User: An aspartate, D, sits among the largely hydrophobic helices of this site on Rho GTPase-activating protein 11B-like from Hippocampus comes. The binder is a 68-residue miniprotein.

Target: MLLRILQIHVHFSSSSPSDLFCPQTKVFCVPLECLPCSQMEYGSVPCFLVDACMNLLDHVDTEGLFRISGSLARLKTLQKKLEYGEECLSACRPCDLASPVKKFFKELPEPVLSTKMQEAFLKVQHLPTKEDRTCATMLLSCVLPDANQSVMRHFAVFLLKVSKRSAKNKMDGTNLSLVLAPTLLQSRGVTKMDCNAEKHLQLEMDVLLCFIENAHHIGNNAHNSTDSLHSLSLVEI

Starting binder: GEIKKYKYEVYNPDGENQPIDVEMKDGIVIKAIIKIDGEDSELKLLLQTDDYALFELDGKFRFAKKLK

The two are predicted to dock like this:
């Protein structure tokens, strides 16, 4: 059994007179590297994401996790409590936990998979074999900044755990990818689902599904085939 | 280390894949040339495994698989 040591850093962000008497911990619309983080086994992960995922796993058998929307009004209240450092996630309904997680990814200044790299992640889903698609996706994940790799690994491991309870929660990897891929990749919404929009959505789903299915290999050169990724040489980018 | 040559197939999602010659020293790619519109261009190695390489050219990623 592996023991993990959590270290939680609270970073105060002060920008206006309204901050004079209350410490604030920024959560939303902040670059990943600027957030307070817990040290996890394979890297630093924002404390908010660690806490939200942990509380969602306590409700993992809830039908329709991430599919069922929470209240916008309760989300605004929750955001304020989080920014004051309140321990508020354990009392939330599951849908009211899922909403701030989606908001977190949607409001990142850069998408978690990077604007620069998203075209590449999408294009490699056209490779002819699943082995090649997987190896290409995992290789690309190693190009992401360390903070992004750690966040993707932590969230993909969490989604894999959710998907393993799909008999109860009805949220398998395909369903989770459908709901979450546009959020993670920060896709623009479409008003009309035509053939091109459907193809793009499918590629986004394929990328996220690949991350979910290979969650333990993200960024760390773990195996998906006979020796392919564990031999990865360090090359400066 | 001696320089060894290998064949890789560079994936082209918009056309036919292109075989290239790749030179390695001590298992690390040191030279990879791709022909685009009749001109040779050098691929910059970003990452490699035993069977795959990720290259960059003109701000775009190029995925390649080692042949044989």
């Amino acid at each position: 059994m592996l023991l993990r040591i959590l270290q939680i850093h609270v970073h105060f962000s002060s920008s206006s007179p309204s901050d004079l008497f209350c410490p604030q911990t920024k959560v939303f619309c902040v670059p990943l590297e600027c957030l307070p983080c817990s040290q996890m086994e394979y890297g630093s992960v924002p404390c908010f994401l660690v806490d939200a995922c942990m509380n969602l796993l306590d409700h993992v058998d809830t039908e329709g996790l991430f599919r069922i929307s929470g209240s916008l009004a309760r989300l605004k209240t929750l955001q304020k409590k989080l920014e004051y450092g309140e321990e508020c996630l354990s009392a939330c309904r599951p849908c009211d936990l899922a909403s701030p997680v989606k908001k977190f990814f949607k409001e990142l200044p850069e998408p978690v998979l990077s604007t620069k790299m998203q075209e590449a992640f999408l294009k490699v889903q056209h490779l002819p074999t699943k082995e090649d698609r997987t190896c290409a996706t995992m290789l690309l994940s190693c190009v992401l900044p360390d903070a992004n790799q750690s966040v993707m690994r932590h969230f993909a491991v969490f989604l894999l755990k959710v998907s393993k309870r799909s008999a109860k929660n009805k949220m398998d990897g395909t369903n989770l990818s459908l709901v979450l891929a546009p959020t993670l990749l920060q896709s623009r919404g479409v008003t009309k689902m035509d053939c091109n929009a459907e193809k793009h959505l499918q590629l986004e789903m394929d990328v996220l599904l690949c991350f979910i299915e290979n969650a333990h290999h993200i960024g760390n050169n773990a195996h998906n085939s006979t020796d392919s990724l564990h031999s990865l040489s360090l090359v400066e980018i | 280390g001696e320089i060894k040559k290998y064949k890789y197939e560079v994936y082209n999602p918009d056309g036919e894949n292109q075989p290239i010659d790749v030179e390695m020293k001590d298992g690390i790619v040191i030279k990879a040339i791709i022909k685009i519109d009749g001109e040779d261009s050098e691929l910059k190695l970003l990452l490699q495994t035993d069977d795959y390489a990720l290259f960059e050219l003109d701000g775009k990623f190029r995925f390649a698989k080692k042949l044989k």

Reply: That is target D132; every residue numbered above 68 here is the target's. All structures and binding outcomes are computed predictions, not measurements.

User: Binder Y52 hydrogen-bonds to D132 and rests against C135. Is Y52F an improvement or a regression?

Reply: A predicted regression, with no reliable pose. Phenylalanine lacks the hydroxyl, suggesting that the bond to D132 matters.

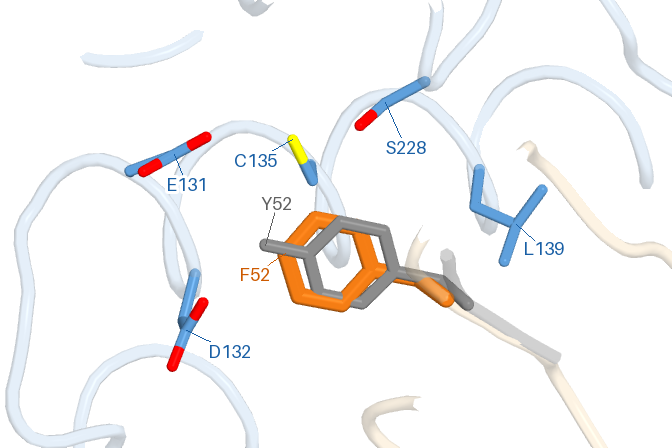
Y52F overlaid on the earlier pose near D132 and C135, with the old side chain gray, the new orange and target residues blue. These views use one predicted model apiece and draw its polar contacts as dashes; the text counts only contacts that most of the models share.

User: How would binding shift with Y52G, which removes that side chain altogether?

Reply: It is predicted to weaken sharply, and the placement is uncertain. Glycine gives up both hydroxyl and ring, and may loosen the strand.

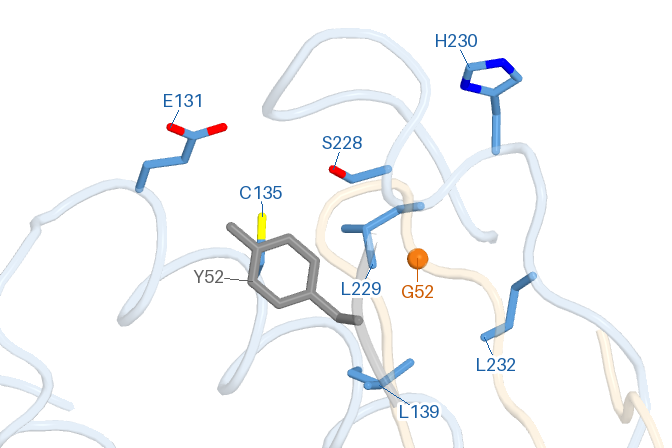
Y52G overlaid on the earlier pose near C135 and L139.

User: Binder F61 contacts M117, A120, L140 and V143. Is binding lower or higher after Y52E/F61L?

Reply: Lower in the prediction, without a dependable pose. Glutamate could repel D132, but the swaps cannot be judged separately here.

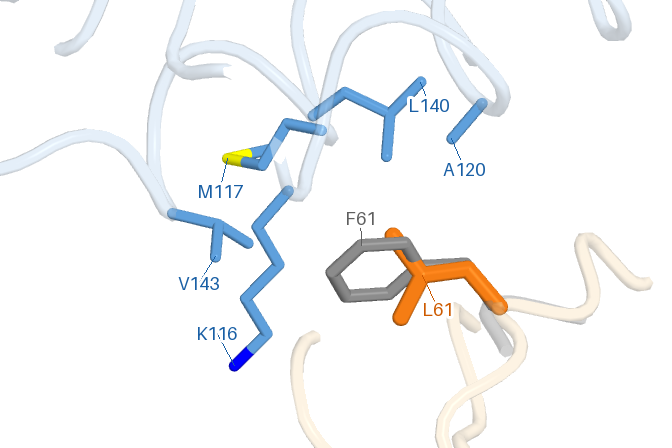
F61L overlaid on the earlier pose near M117, A120, L140 and V143.

User: Binder Y11, in a loop, touches H126 and L127. Is Y11W beneficial?

Reply: Yes, it is predicted to help, and this candidate becomes the best design so far. W11 keeps those neighbors and adds K123, V124 and I237, probably because the larger ring covers more nonpolar surface. The pose shifts, bringing binder L46 against L229 and L232 and breaking binder D14's salt bridge with K123.

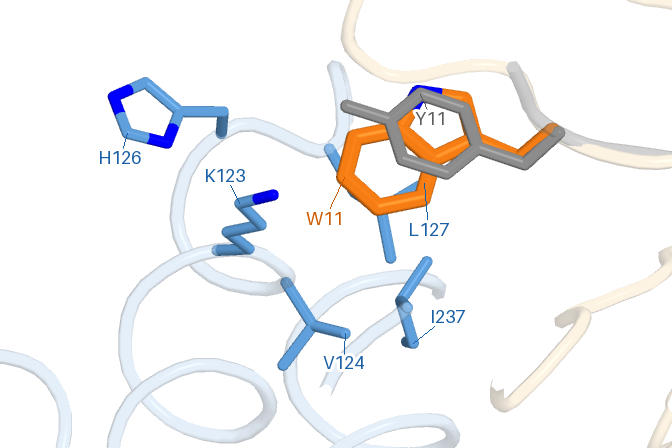
Y11W near K123, V124, H126 and L127, with the old binder overlaid on the new pose.

User: Binder F63 lies against L127, A136 and L139. Does F63Q improve on that?

Reply: It is a large predicted regression, and no trustworthy pose emerges. A polar amide is probably a poor match for this greasy patch.

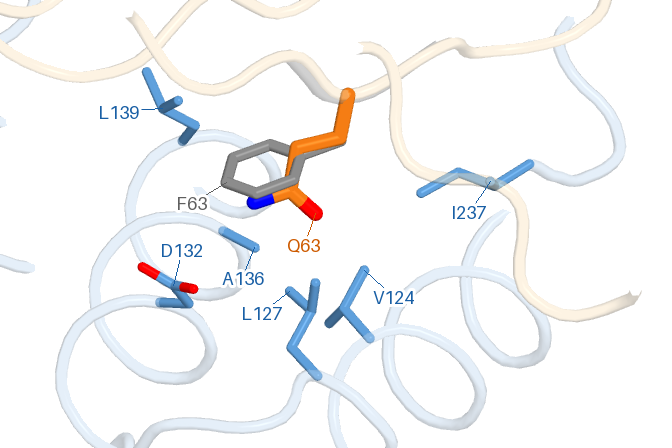
F63Q overlaid on the earlier pose near L127, A136 and L139.

User: F61 now also reaches L234, E236 and I237, with a backbone hydrogen bond to E236. What would F61Y do to binding?

Reply: It would likely weaken. The pose shifts, and Y61 keeps M117, A120, L140 and V143 but loses the target's tail. The added hydroxyl may fit badly in these nonpolar surroundings.

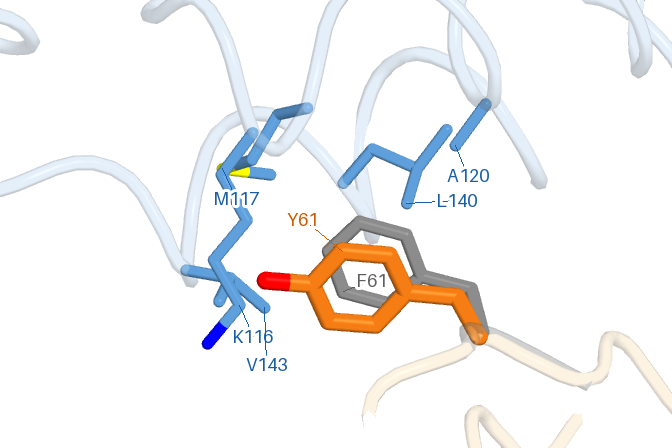
Y61 from F61Y near M117, A120, L140 and V143, with the old binder overlaid on the new pose.

User: Binder P19 has no lasting target contact, while Y52 holds D132 and C135. Is binding lower or higher after P19I/Y52K?

Reply: Lower, as modelled. The binder sits differently, with K52 touching V143, hydrogen-bonding to the L144 backbone and forming a salt bridge with D146. I19 stays unengaged. The new contacts apparently fail to replace the old arrangement, though neither swap is isolated.

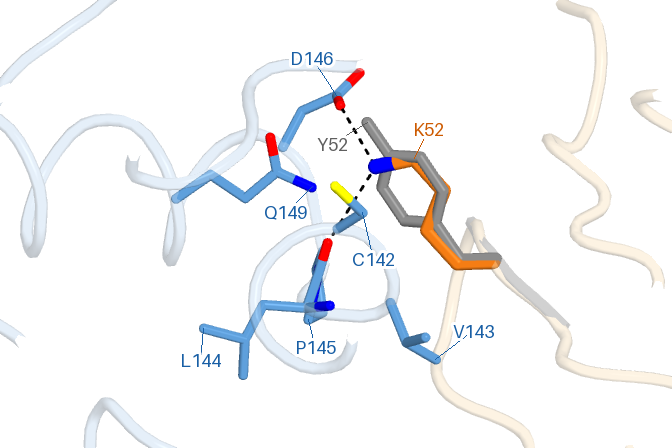
Y52K near V143, L144 and D146, with the old binder overlaid on the new pose.

User: Binder L54 rests on L140. Can L54Y be regarded as beneficial?

Reply: No, it is predicted to be very detrimental. Y54 hydrogen-bonds to the A136 backbone and touches L139, L140 and I237, but F63 loses L139 and L46 loses L229. The bulky polar ring may crowd its neighbors.

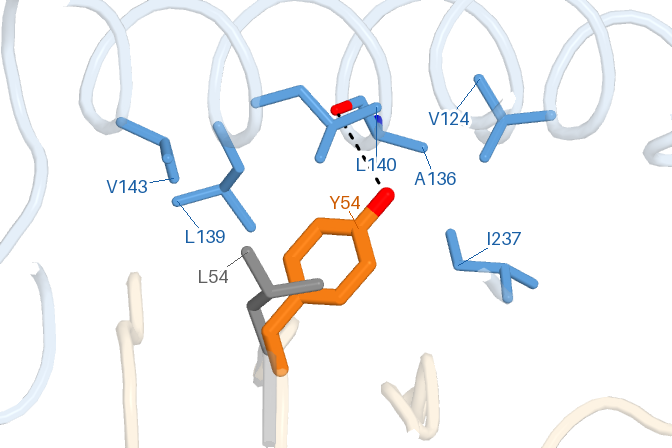
L54Y near A136, L139, L140 and I237.

User: W11 covers the patch around H126, and F61 spans M117, L140 and the tail. Is W11Y/F61K a gain or a regression?

Reply: A large predicted regression, leaving the pose unresolved. It undoes the helpful tryptophan and puts a charge on a hydrophobic patch, so both swaps could contribute.

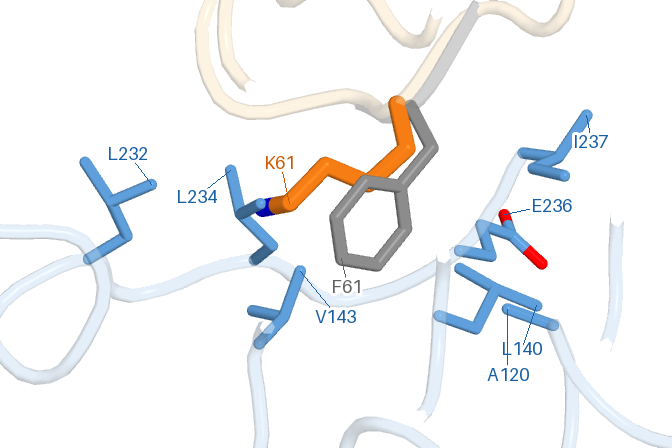
F61K overlaid on the earlier pose near A120, L140 and V143.

User: L46 contacts L229 and L232. How would binding respond to L46I?

Reply: It would probably not shift, so leucine stays. The pose is different, and I46 only grazes L127. The contacts do not explain the tie.

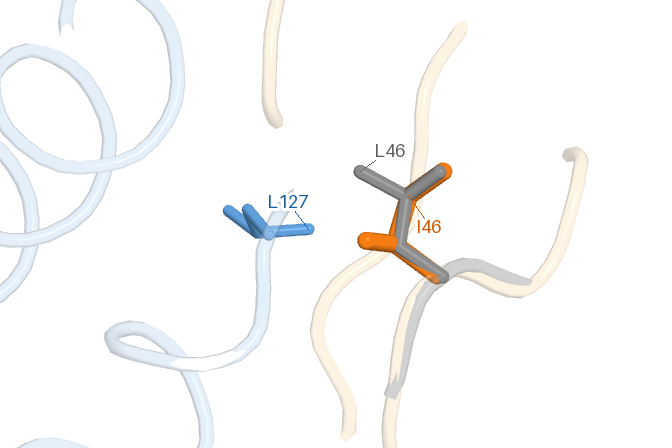
L46I near L127, with the old binder overlaid on the new pose.

User: L46A/A53S shortens that leucine and changes binder A53, which brushes L139. Is binding lower or higher?

Reply: Lower, by prediction. In a shifted pose, A46 only skims S233, V235 and I237, and S53 has no lasting contact. Reduced hydrophobic packing is a plausible cause, but either swap could be responsible.

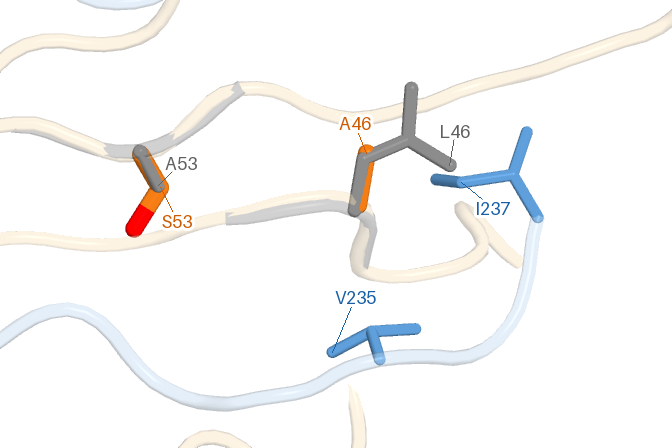
L46A/A53S with target V235 and I237, the old binder overlaid on the new pose.

User: Binder L47 contacts L139, C142, A222, N224 and L229, while R62 has no steady target partner. Is L47A/R62F beneficial?

Reply: Yes, the predicted benefit is large, making this the best design so far. A47 lightly touches L139, C142 and H223, F62 stays off the interface, and L46 gains V143 while losing L229. The smaller alanine might ease the fit, or F62 might stabilize the binder, but the contacts do not settle it.

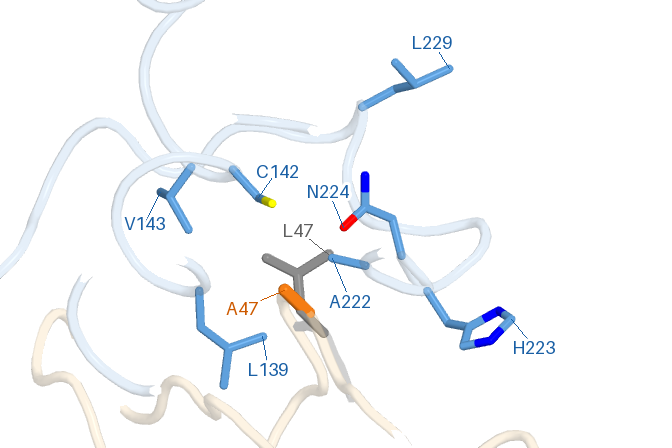
L47A near L139, C142 and H223.

User: Binder L45 just brushes S225, and Y52 still holds D132 and C135. Is L45Y/Y52N an improvement or a regression?

Reply: A large predicted regression. The pose shifts, Y45 finds no steady partner, and N52 keeps only C135. Asparagine is probably too short to reach D132, although Y45 may share the blame.

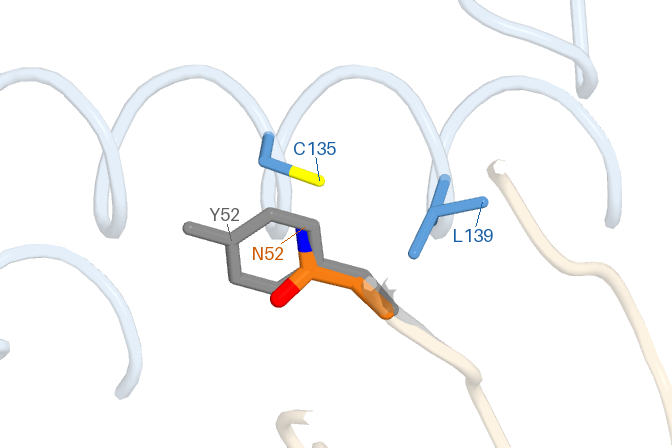
Y52N near C135 and L139, with the old binder overlaid on the new pose.

User: L46 now touches V143 and L232, and L54 touches L139 and L140. Where would L46I/L54H take binding?

Reply: It would likely weaken greatly. I46 keeps only V143. H54 retains its neighbors and hydrogen-bonds to the A136 backbone, but F61 loses L140 and F63 loses L139. This resembles L54Y, and L46I alone was neutral on an earlier design, so histidine is the likelier cause.

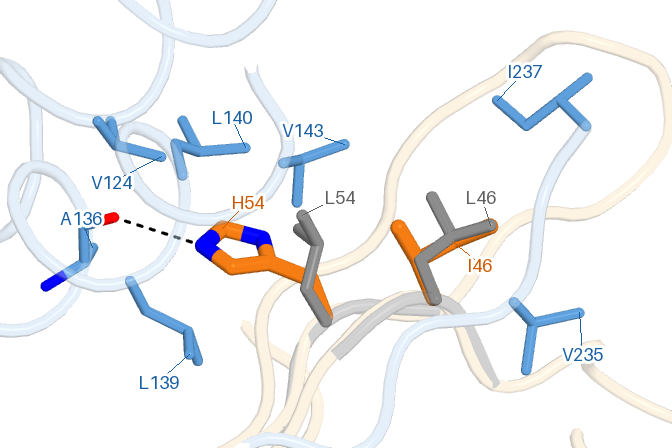
L46I/L54H near A136, L139, L140 and V143, with the old binder overlaid on the new pose.

User: F61 currently contacts M117, A120, L140, V143, V235 and I237. Is binding lower or higher after F61L alone?

Reply: Higher in the prediction, giving a new best design so far. L61 keeps just M117, V235 and I237. Lost contacts do not explain a gain, though a smaller nonpolar side chain may fit more comfortably. The earlier Y52E/F61L setback may therefore reflect the glutamate, albeit in a different design.

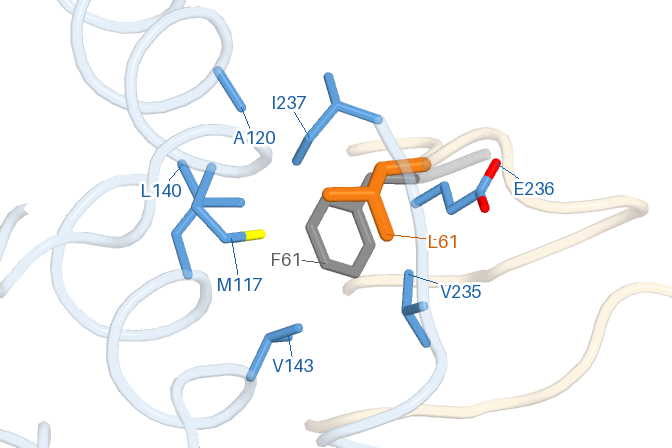
F61L near M117, V235 and I237.

User: With L61 against M117, V235 and I237, is L61E beneficial?

Reply: No, it is predicted to do great harm. E61 merely grazes M117 and A120, and A47 loses its contact with N221. A carboxylate is probably costly to bury here.

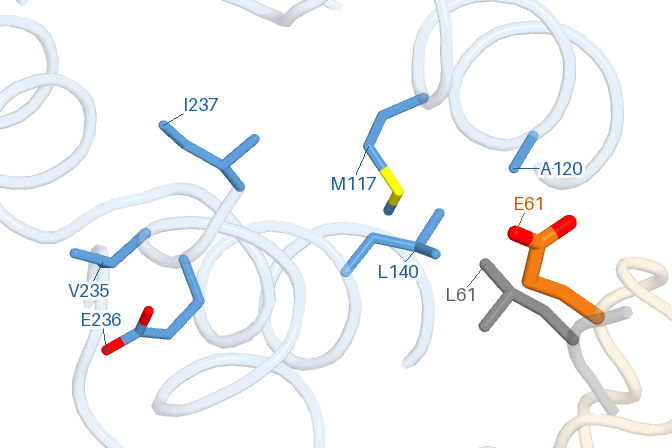
L61E near M117, A120, V235 and I237.

User: Which candidate is best overall?

Reply: The one carrying Y11W/L47A/F61L/R62F, predicted to bind far better than the start, with a confidently modelled interface.

Final binder: GEIKKYKYEVWNPDGENQPIDVEMKDGIVIKAIIKIDGEDSELKLLAQTDDYALFELDGKLFFAKKLK

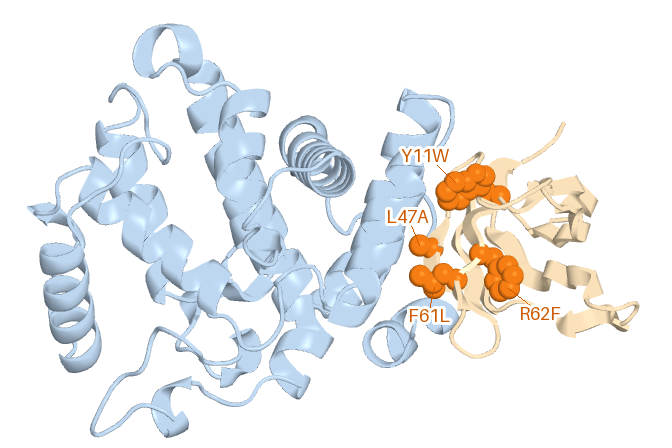
The final complex, with the target pale blue, the binder pale orange and the changed side chains as orange spheres.

User: What does this target want from a binder?

Reply: The predictions favor hydrophobic coverage with a polar anchor at D132. On the binder, Y52 supplies a hydrogen bond to that aspartate and a ring against C135, while K65 adds a salt bridge. Position 11 favors tryptophan over K123, V124, H126 and L127. F63 covers L127, A136 and L139, and compact leucines suit position 54, against L139 and L140, and position 61, against M117, V235 and I237. A47 and F62 are supported only as a pair.

The predictions argue against replacing Y52, putting polar rings at 54, or placing polar or charged groups at 61 or 63. Extra hydrogen bonds and salt bridges did not ensure better predicted binding when the surrounding fit was disturbed.